# Changing a Helical Minibinder Against a DUF6074 Protein

The target was a DUF6074 family protein from Phyllobacteriaceae, or possibly one domain of it. Its binding site was largely helical, with aromatic and aliphatic side chains bordered by charged ones.

Target sequence: MQSTVTAFPLSRQQKLVRGIADVLRCKRGDDATLFWRDAAKALMQNLIARGVDARSAQDEVRGLFYAVMGEMEADVQAQKGRAPF

Starting minibinder, 67 residues: MKKKSKKELLKAAAELMKEMAETDKKIEKRIEKQESGKGDEEELIELLEKMLEIQAKIMSVFIKVLK

Folding the sequences together gives this model.
């Protein structure tokens, strides 16, 4: 049947990670909180609807969480490295 | 509390990350206790939502620290 969701290609996760990071950079604290919660909940619900068990769905969302944080940190470090001395 | 220093924000993030780890352990225990047929699904959903809320708070603090 259908199990395509459990194996994410890196390129697809990379676009998702970048897109979320870009949105979070533009949002204020409360708006950022709501955005992540809504997006992650939708992703988790989609995984569960496709037959992924709750443990695996949580692991995927947690991995996405760390990836987004890493992307945002890399963006800031690039900006700081390009700042004038 | 109007503005927090970066040092205070880092302390808040550390506390939230500790809370995230504790919530993650509770989720794992619930999932492991959840044998077939025993539906604690409402409690599991609440824990998952709490986890997402903690993650969102960490991201918000993280963004402020990075600025």
């Amino acid at each position: 049947m259908q199990s395509t969701v459990t194996a994410f290609p890196l390129s697809r996760q990379q676009k998702l990670v970048r897109g979320i990071a870009d949105v979070l950079r533009c949002k204020r604290g409360d708006d950022a909180t709501l955005f992540w919660r809504d997006a992650a909940k939708a992703l988790m619900q989609n995984l569960i609807a496709r037959g992924v068990d709750a443990r695996s769905a949580q692991d995927e969302v947690r991995g996405l969480f760390y990836a987004v944080m890493g992307e945002m940190e890399a963006d800031v470090q690039a900006q700081k490295g390009r700042a004038p001395f | 509390m109007k503005k927090k220093s970066k040092k205070e924000l880092l302390k808040a993030a550390a506390e939230l990350m500790k809370e995230m780890a504790e919530t993650d352990k509770k989720i794992e225990k619930r999932i492991e206790k959840q044998e077939s047929g025993k539906g604690d699904e409402e409690e599991l959903i609440e824990l998952l939502e709490k986890m997402l809320e903690i993650q969102a708070k960490i991201m918000s603090v993280f963004i402020k620290v990075l600025k």

The binder's second helix lay across target Trp36, Phe65 and Met69, while its first helix met target Arg55 and Arg62. Each design was made from, and compared with, the best so far, called the baseline. All structures and binding effects described here came from computation, not experiment.

## Design 1: Glu49 to Arg, Phe62 to Tyr, Leu66 to Lys

In the starting binder, Glu49 formed a salt bridge with target Lys41, Phe62 rested on target Met69 and Glu73, and Leu66 met target Glu73 and Val76. Replacing them was predicted to be deleterious. No reliable complex emerged, though arginine facing a lysine may have turned attraction into repulsion.

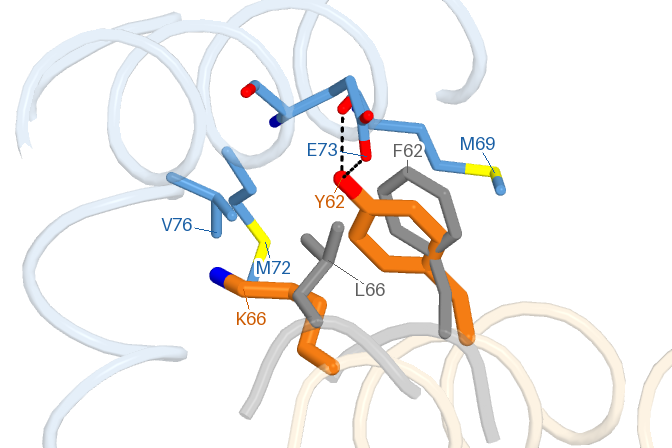
Phe62 to Tyr and Leu66 to Lys, with old side chains gray, new ones orange, and target Met69, Met72, Glu73 and Val76 blue. In every panel, a dashed line is a polar contact in that particular model; the discussion ignores those that don't recur across predictions.

## Design 2: Leu48 to Asp, Ile58 to Leu, Leu66 to Phe

Binder Leu48 had touched target Met44 and Gln58, Ile58 target Phe65, and Leu66 target Glu73 and Val76. The predicted effect was deleterious, with the binder's placement uncertain. Burying aspartate's charge beside a methionine was one plausible cost.

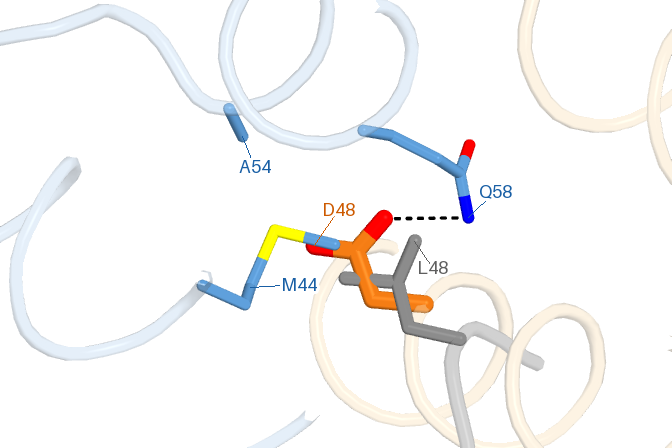
Leu48 to Asp beside target Met44, Ala54 and Gln58.

## Design 3: Ile31 to Met, Leu44 to Val, Ile63 to Glu

Binder Ile31 had leaned on target Ala54 and Arg55, Leu44 had grazed that alanine, and Ile63 had met target Met72. These changes were predicted to be deleterious. The geometry was unresolved, but glutamate probably suited its nonpolar neighbor poorly.

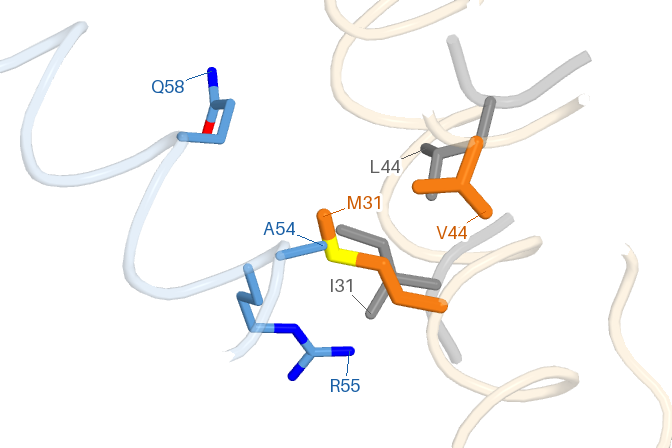
Ile31 to Met and Leu44 to Val near target Ala54, Arg55 and Gln58.

## Design 4: Ile31 to Val, Ile58 to Met, Phe62 to Leu

The original side chains had covered target Ala54 and Arg55, Phe65, and Met69 and Glu73, respectively. Their exchange was predicted to be deleterious and gave no dependable structure. All remained hydrophobic, suggesting that size and shape also mattered.

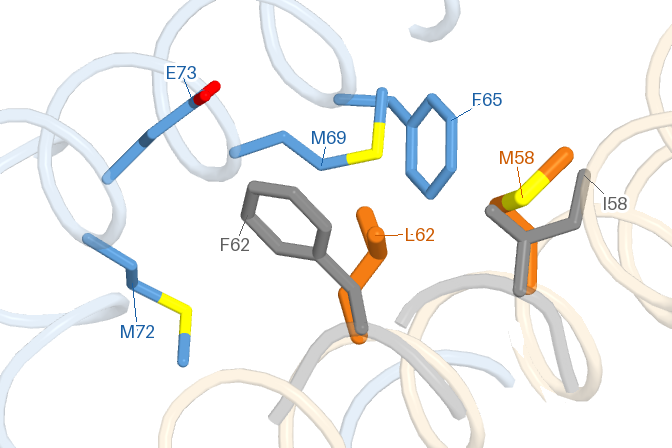
Phe62 to Leu and Ile58 to Met with target Phe65, Met69, Met72 and Glu73.

## Design 5: Ala56 to Val, Met59 to Trp, Phe62 to Val

Binder Ala56 had sat against target Thr33 and Trp36, Met59 among target Leu24, Trp36, Phe65 and Val68, and Phe62 on target Met69 and Glu73. The combination was predicted to be deleterious. Crowding at binder positions 56 and 59 was possible, though no trustworthy model showed it.

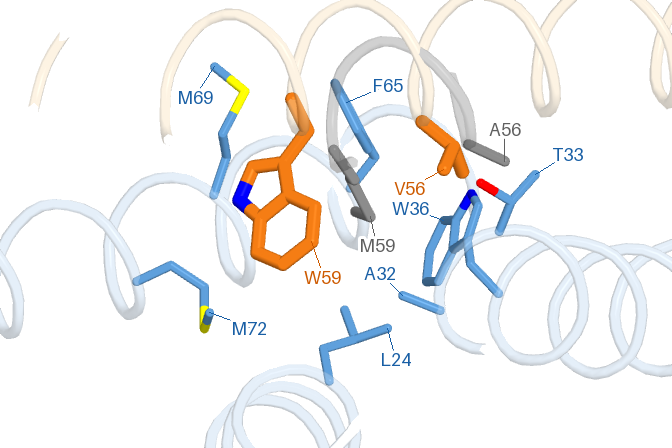
Met59 to Trp and Ala56 to Val among target Leu24, Thr33, Trp36 and Phe65.

## Design 6: Glu28 to Gln, Met59 to Leu, Ser60 to Ala

Binder Glu28 had paired with target Arg55, Met59 had occupied the hydrophobic patch around target Trp36, and Ser60 had brushed target Gly29 and Thr33. The set was predicted to be neutral, so the starting binder remained the baseline. No reliable contacts were available to explain this.

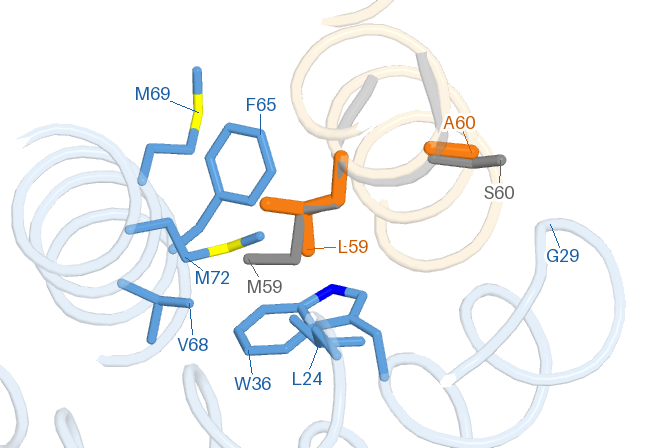
Met59 to Leu and Ser60 to Ala near target Leu24, Gly29, Trp36 and Phe65.

## Design 7: Asp24 to Gln, Ile31 to Phe, Ser60 to Ala

Binder Asp24 had formed a salt bridge with target Arg62, Ile31 had contacted target Ala54 and Arg55, and Ser60 had skimmed target Gly29 and Thr33. The changes were predicted to be strongly beneficial, and all entered the baseline.

Gln24 hydrogen-bonded to target Gln58 while lying against target Arg62. Phe31 kept isoleucine's partners, Ala60 grazed target Thr33, and binder Leu52 now reached target Met44. The new hydrogen bond and broader aromatic surface may have seated the first helix better, although no change was tested alone.

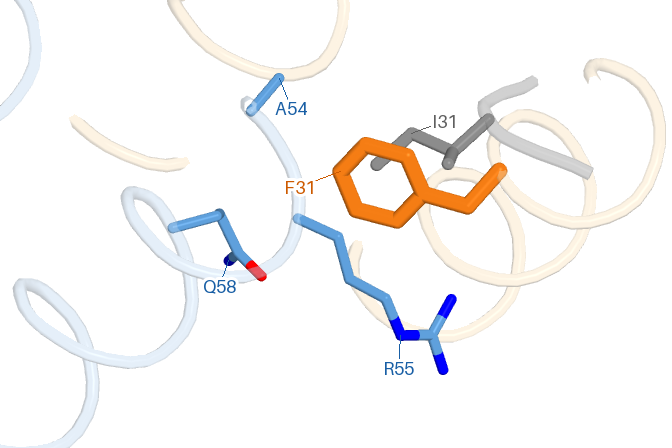
Ile31 to Phe against target Ala54, Arg55 and Gln58.

## Design 8: Leu66 to Ala, Lys67 to Gln

At the binder's end, Leu66 had rested on target Met72 and Val76, and Lys67 had just reached target Arg25. The predicted effect was neutral, and neither change was kept. Ala66 only brushed target Val76 and Gln67 had no lasting partner, suggesting that this edge contributed little.

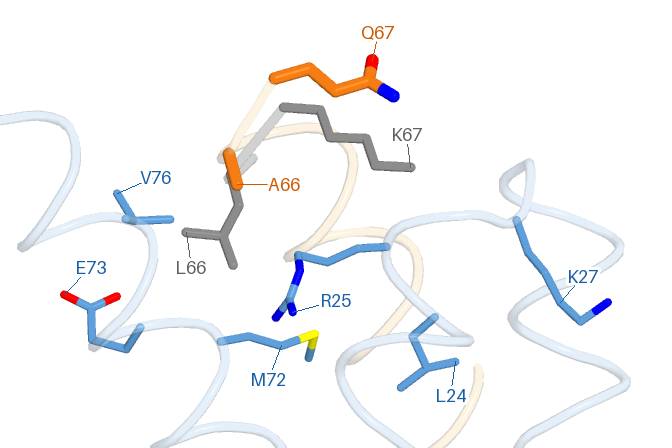
Leu66 to Ala and Lys67 to Gln near target Arg25, Met72 and Val76.

## Design 9: Phe31 to Lys, Met59 to Val, Phe62 to Tyr

Binder Phe31 had covered target Ala54 and Arg55, Met59 the hydrophobic patch, and Phe62 target Met69 and Met72. This design was predicted to be strongly deleterious, with no credible bound arrangement. Lysine may have repelled target Arg55, and short, branched valine may have underfilled the patch.

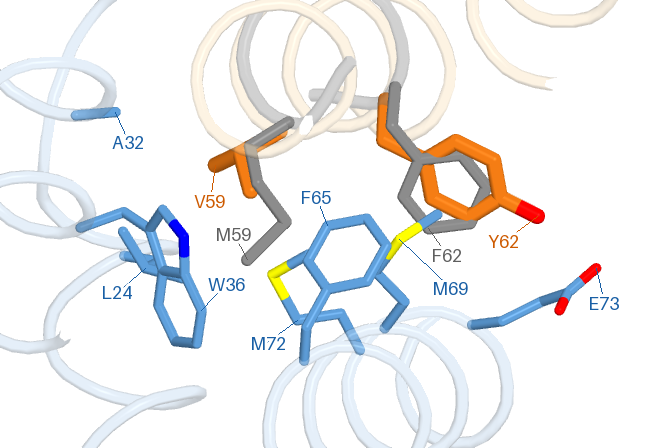
Met59 to Val and Phe62 to Tyr with target Trp36, Phe65, Met69 and Met72.

## Design 10: Glu49 to Tyr, Met51 to Arg, Ile63 to Leu

Binder Glu49 had paired with target Lys41, Met51 had grazed target Gln58, and Ile63 had met target Leu24 and Met72. A strongly deleterious effect was predicted, and the complex was unresolved. Losing an acid and adding arginine near a basic surface could have been responsible.

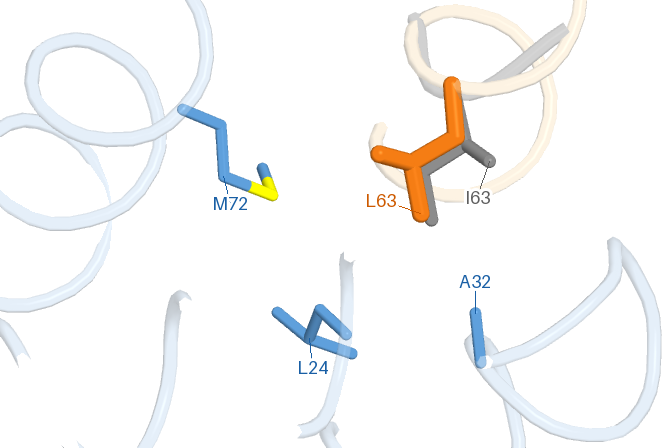
Ile63 to Leu beside target Leu24, Ala32 and Met72.

## Design 11: Gln24 to Glu, Met59 to Leu

Binder Gln24 had engaged target Gln58 and Arg62, while Met59 had touched target Leu24, Trp36, Phe65, Val68 and Met69. The pair was predicted to be strongly deleterious.

Glu24 gained a salt bridge to target Arg62 but lost the hydrogen bond to target Gln58 and approached the negative target Asp59. Leu59 lost target Leu24 and Val68. Repulsion, thinner packing or both may have outweighed the new bridge.

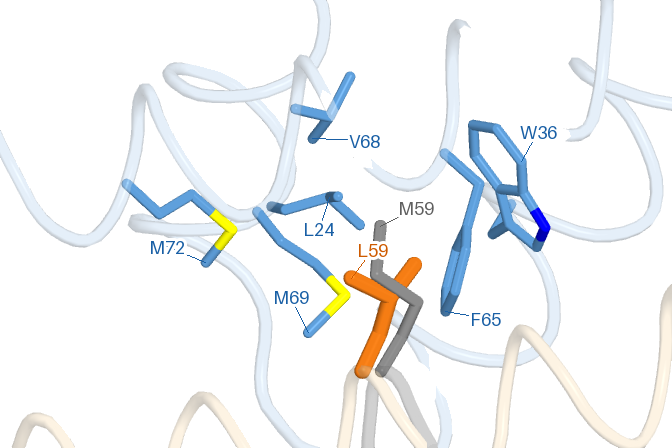
Met59 to Leu among target Leu24, Trp36, Phe65, Val68 and Met69.

## Design 12: Leu48 to Met, Phe62 to Tyr, Leu66 to His

The outgoing residues had contacted target Gln58, Met69 and Met72, and Met72 and Val76, respectively. Their replacement was predicted to be neutral, and the baseline stood.

Met48 added target Met44, and Tyr62 hydrogen-bonded to target Glu73 and the nearby backbone. However, His66 retained only target Val76, and binder Ile58 lost target Met69, so gains and losses perhaps canceled.

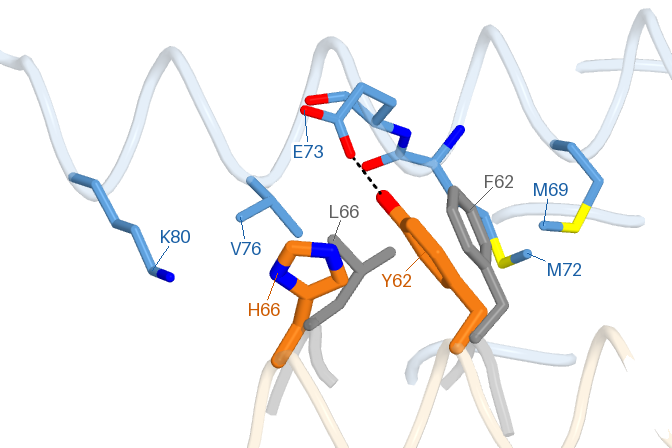
Phe62 to Tyr and Leu66 to His near target Met69, Met72, Glu73 and Val76.

## Design 13: Glu28 to Ala, Met51 to Ile, Glu53 to Asp

Binder Glu28 and Glu53 had bridged to target Arg55 and Arg37, respectively, and Met51 had skimmed target Gln58. The changes were predicted to be strongly deleterious.

Both bridges disappeared, the shorter Asp53 scarcely reaching its arginine, while Ile51 remained marginal. Binder Met17 gained target Tyr66, but binder Leu52 lost target Met44. The missing bridges were the likeliest cause, since a charge needs the right reach as well as the right sign.

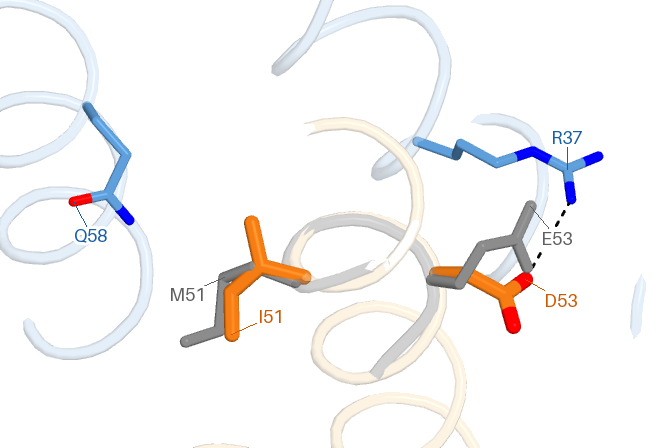
Glu53 to Asp and Met51 to Ile with target Arg37 and Gln58.

## Design 14: Leu52 to Trp, Ala56 to Gly, Lys57 to Gln, Lys64 to Glu

Binder Leu52 had lain on target Ala40, Lys41 and Met44, and Ala56 on target Thr33. Neither binder lysine had a steady partner. The set was predicted to be beneficial and became the baseline.

Trp52 extended leucine's contacts to target Arg37, and Gly56 made a backbone hydrogen bond with target Thr33. Gln57 brushed that threonine, Glu64 grazed target Arg28, and binder Ala60 settled on target Gly29. A large ring one turn from a glycine may have allowed a closer fit.

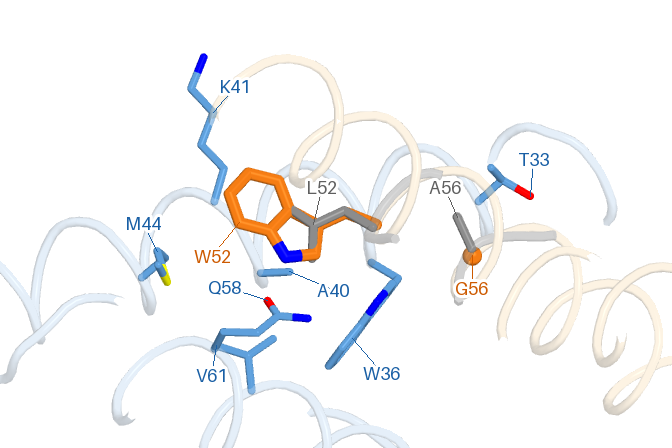
Leu52 to Trp and Ala56 to Gly against target Thr33, Trp36, Ala40, Lys41 and Met44.

## Design 15: Met1 to Leu, Leu10 to Arg, Val65 to Leu

These binder residues, in the opening loop, first helix and second helix, had made no persistent target contact. Changing them was predicted to be beneficial, and all were carried forward. The replacements made none either, so contacts did not explain the gain.

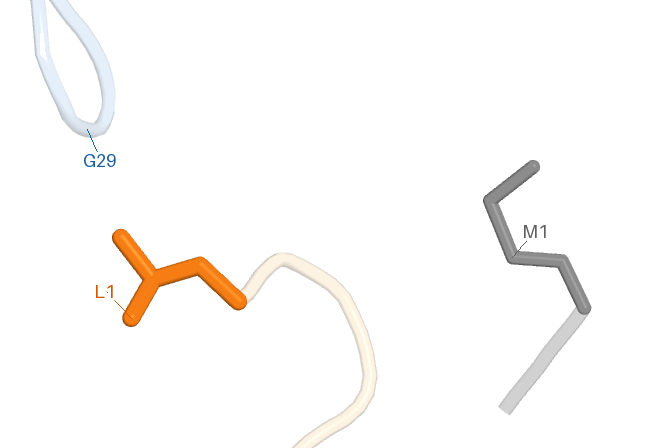
Met1 to Leu with target Gly29, the old binder superimposed on the new pose.

## Design 16: Glu35 to Gln, Gln55 to Val, Ala60 to Leu, Leu66 to Val

Binder Glu35 had paired with target Arg55, and Gln55 had hydrogen-bonded to target Trp36 while touching target Phe65. Ala60 had met target Gly29, and Leu66 target Met72, Glu73 and Val76. The predicted effect was strongly deleterious, leaving no convincing complex. Lost polar bonds or crowding by Leu60 were plausible causes.

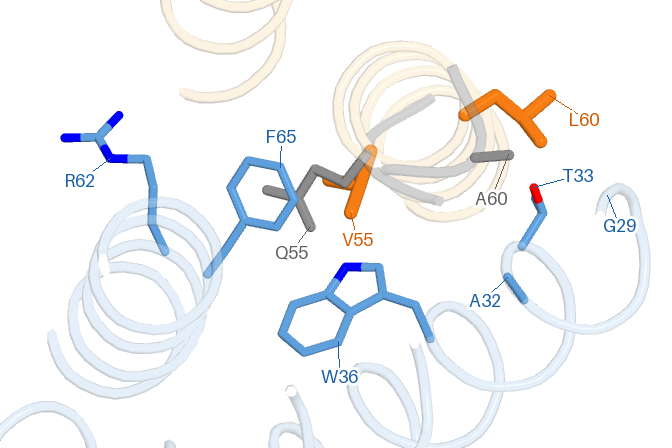
Gln55 to Val and Ala60 to Leu near target Gly29, Thr33, Trp36 and Phe65.

## Design 17: Lys3 to Gly, Met59 to Leu

Binder Lys3, in a loop, had no regular partner, whereas Met59 had filled the hydrophobic patch. The pair was predicted to be beneficial and joined the baseline.

Leu59 touched target Leu24, Trp36 and Phe65, and binder Gln57 gained a backbone hydrogen bond with target Thr33. Leucine had now appeared with neutral, deleterious and beneficial predictions, suggesting that its effect depended on its surroundings or that Glu24 was the liability in design 11.

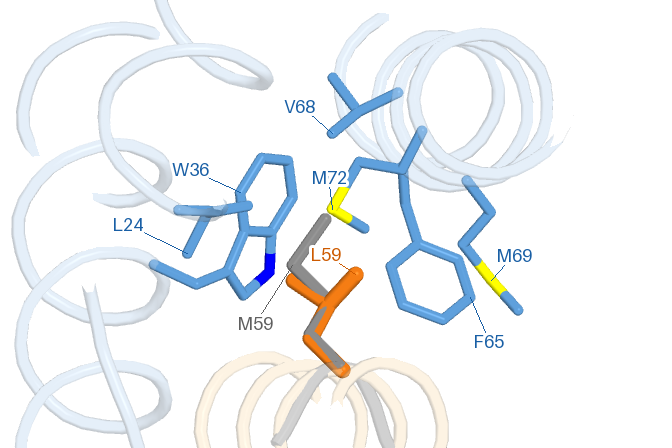
Met59 to Leu surrounded by target Leu24, Trp36, Phe65 and Met69.

## Design 18: Glu32 to Met, Gly56 to Lys, Ile58 to Arg

Binder Glu32 had grazed target Arg55, Gly56 had hydrogen-bonded to target Thr33, and Ile58 had covered target Phe65 and Met69. The changes were predicted to be strongly deleterious and were discarded. Placement was uncertain, but long, charged side chains probably suited these close, largely nonpolar surroundings poorly.

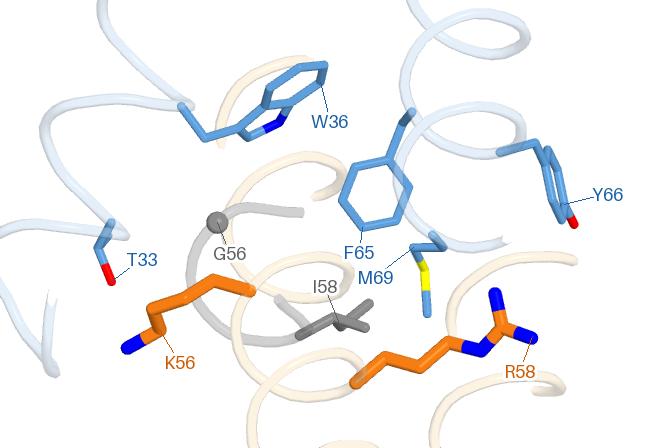
Gly56 to Lys and Ile58 to Arg near target Thr33, Trp36, Phe65 and Met69.

## The resulting binder

Design 17 was the best overall, combining the changes of designs 7, 14, 15 and 17. Together they were predicted to be strongly beneficial relative to the start, and the interface was modelled with confidence.

Final sequence: LKGKSKKELRKAAAELMKEMAETQKKIEKRFEKQESGKGDEEELIELLEKMWEIQGQILAVFIELLK

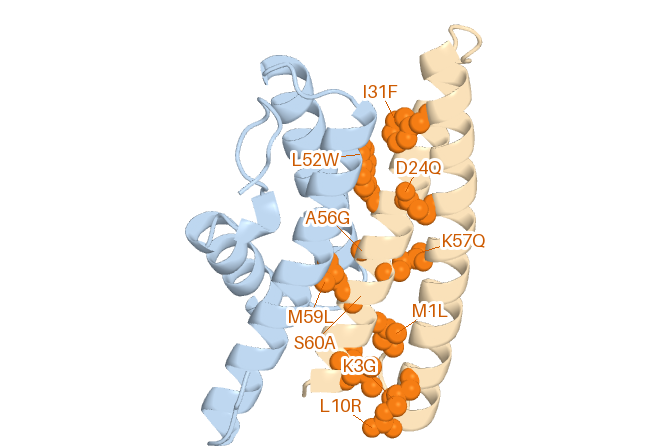
The final complex, with the target pale blue, the binder pale orange and side chains that differ from the start as orange spheres.

## What the predictions favored

The predictions favored a hydrophobic face on the binder's second helix. Ile58, Leu59, Phe62 and Ile63 covered target Leu24, Trp36, Phe65, Met69 and Met72, while Gln55 hydrogen-bonded to that tryptophan. Beside binder Leu48, bulky Trp52 lay over target Ala40 and Met44, and small residues at binder positions 56 and 60 suited target Thr33 and Gly29. On the first helix, the favored combination was neutral Gln24 and aromatic Phe31.

Around this core, binder glutamates 35, 49, 53 and 64 paired with target Arg55, Lys41, Arg37 and Arg28, respectively. Because changes came in groups, each preference remained an inference. On that basis, the predictions favored avoiding charges on the hydrophobic face, bulk at binder positions 56 and 60, smaller side chains at 62, an acid at 24, and the loss or shortening of glutamates 49 and 53.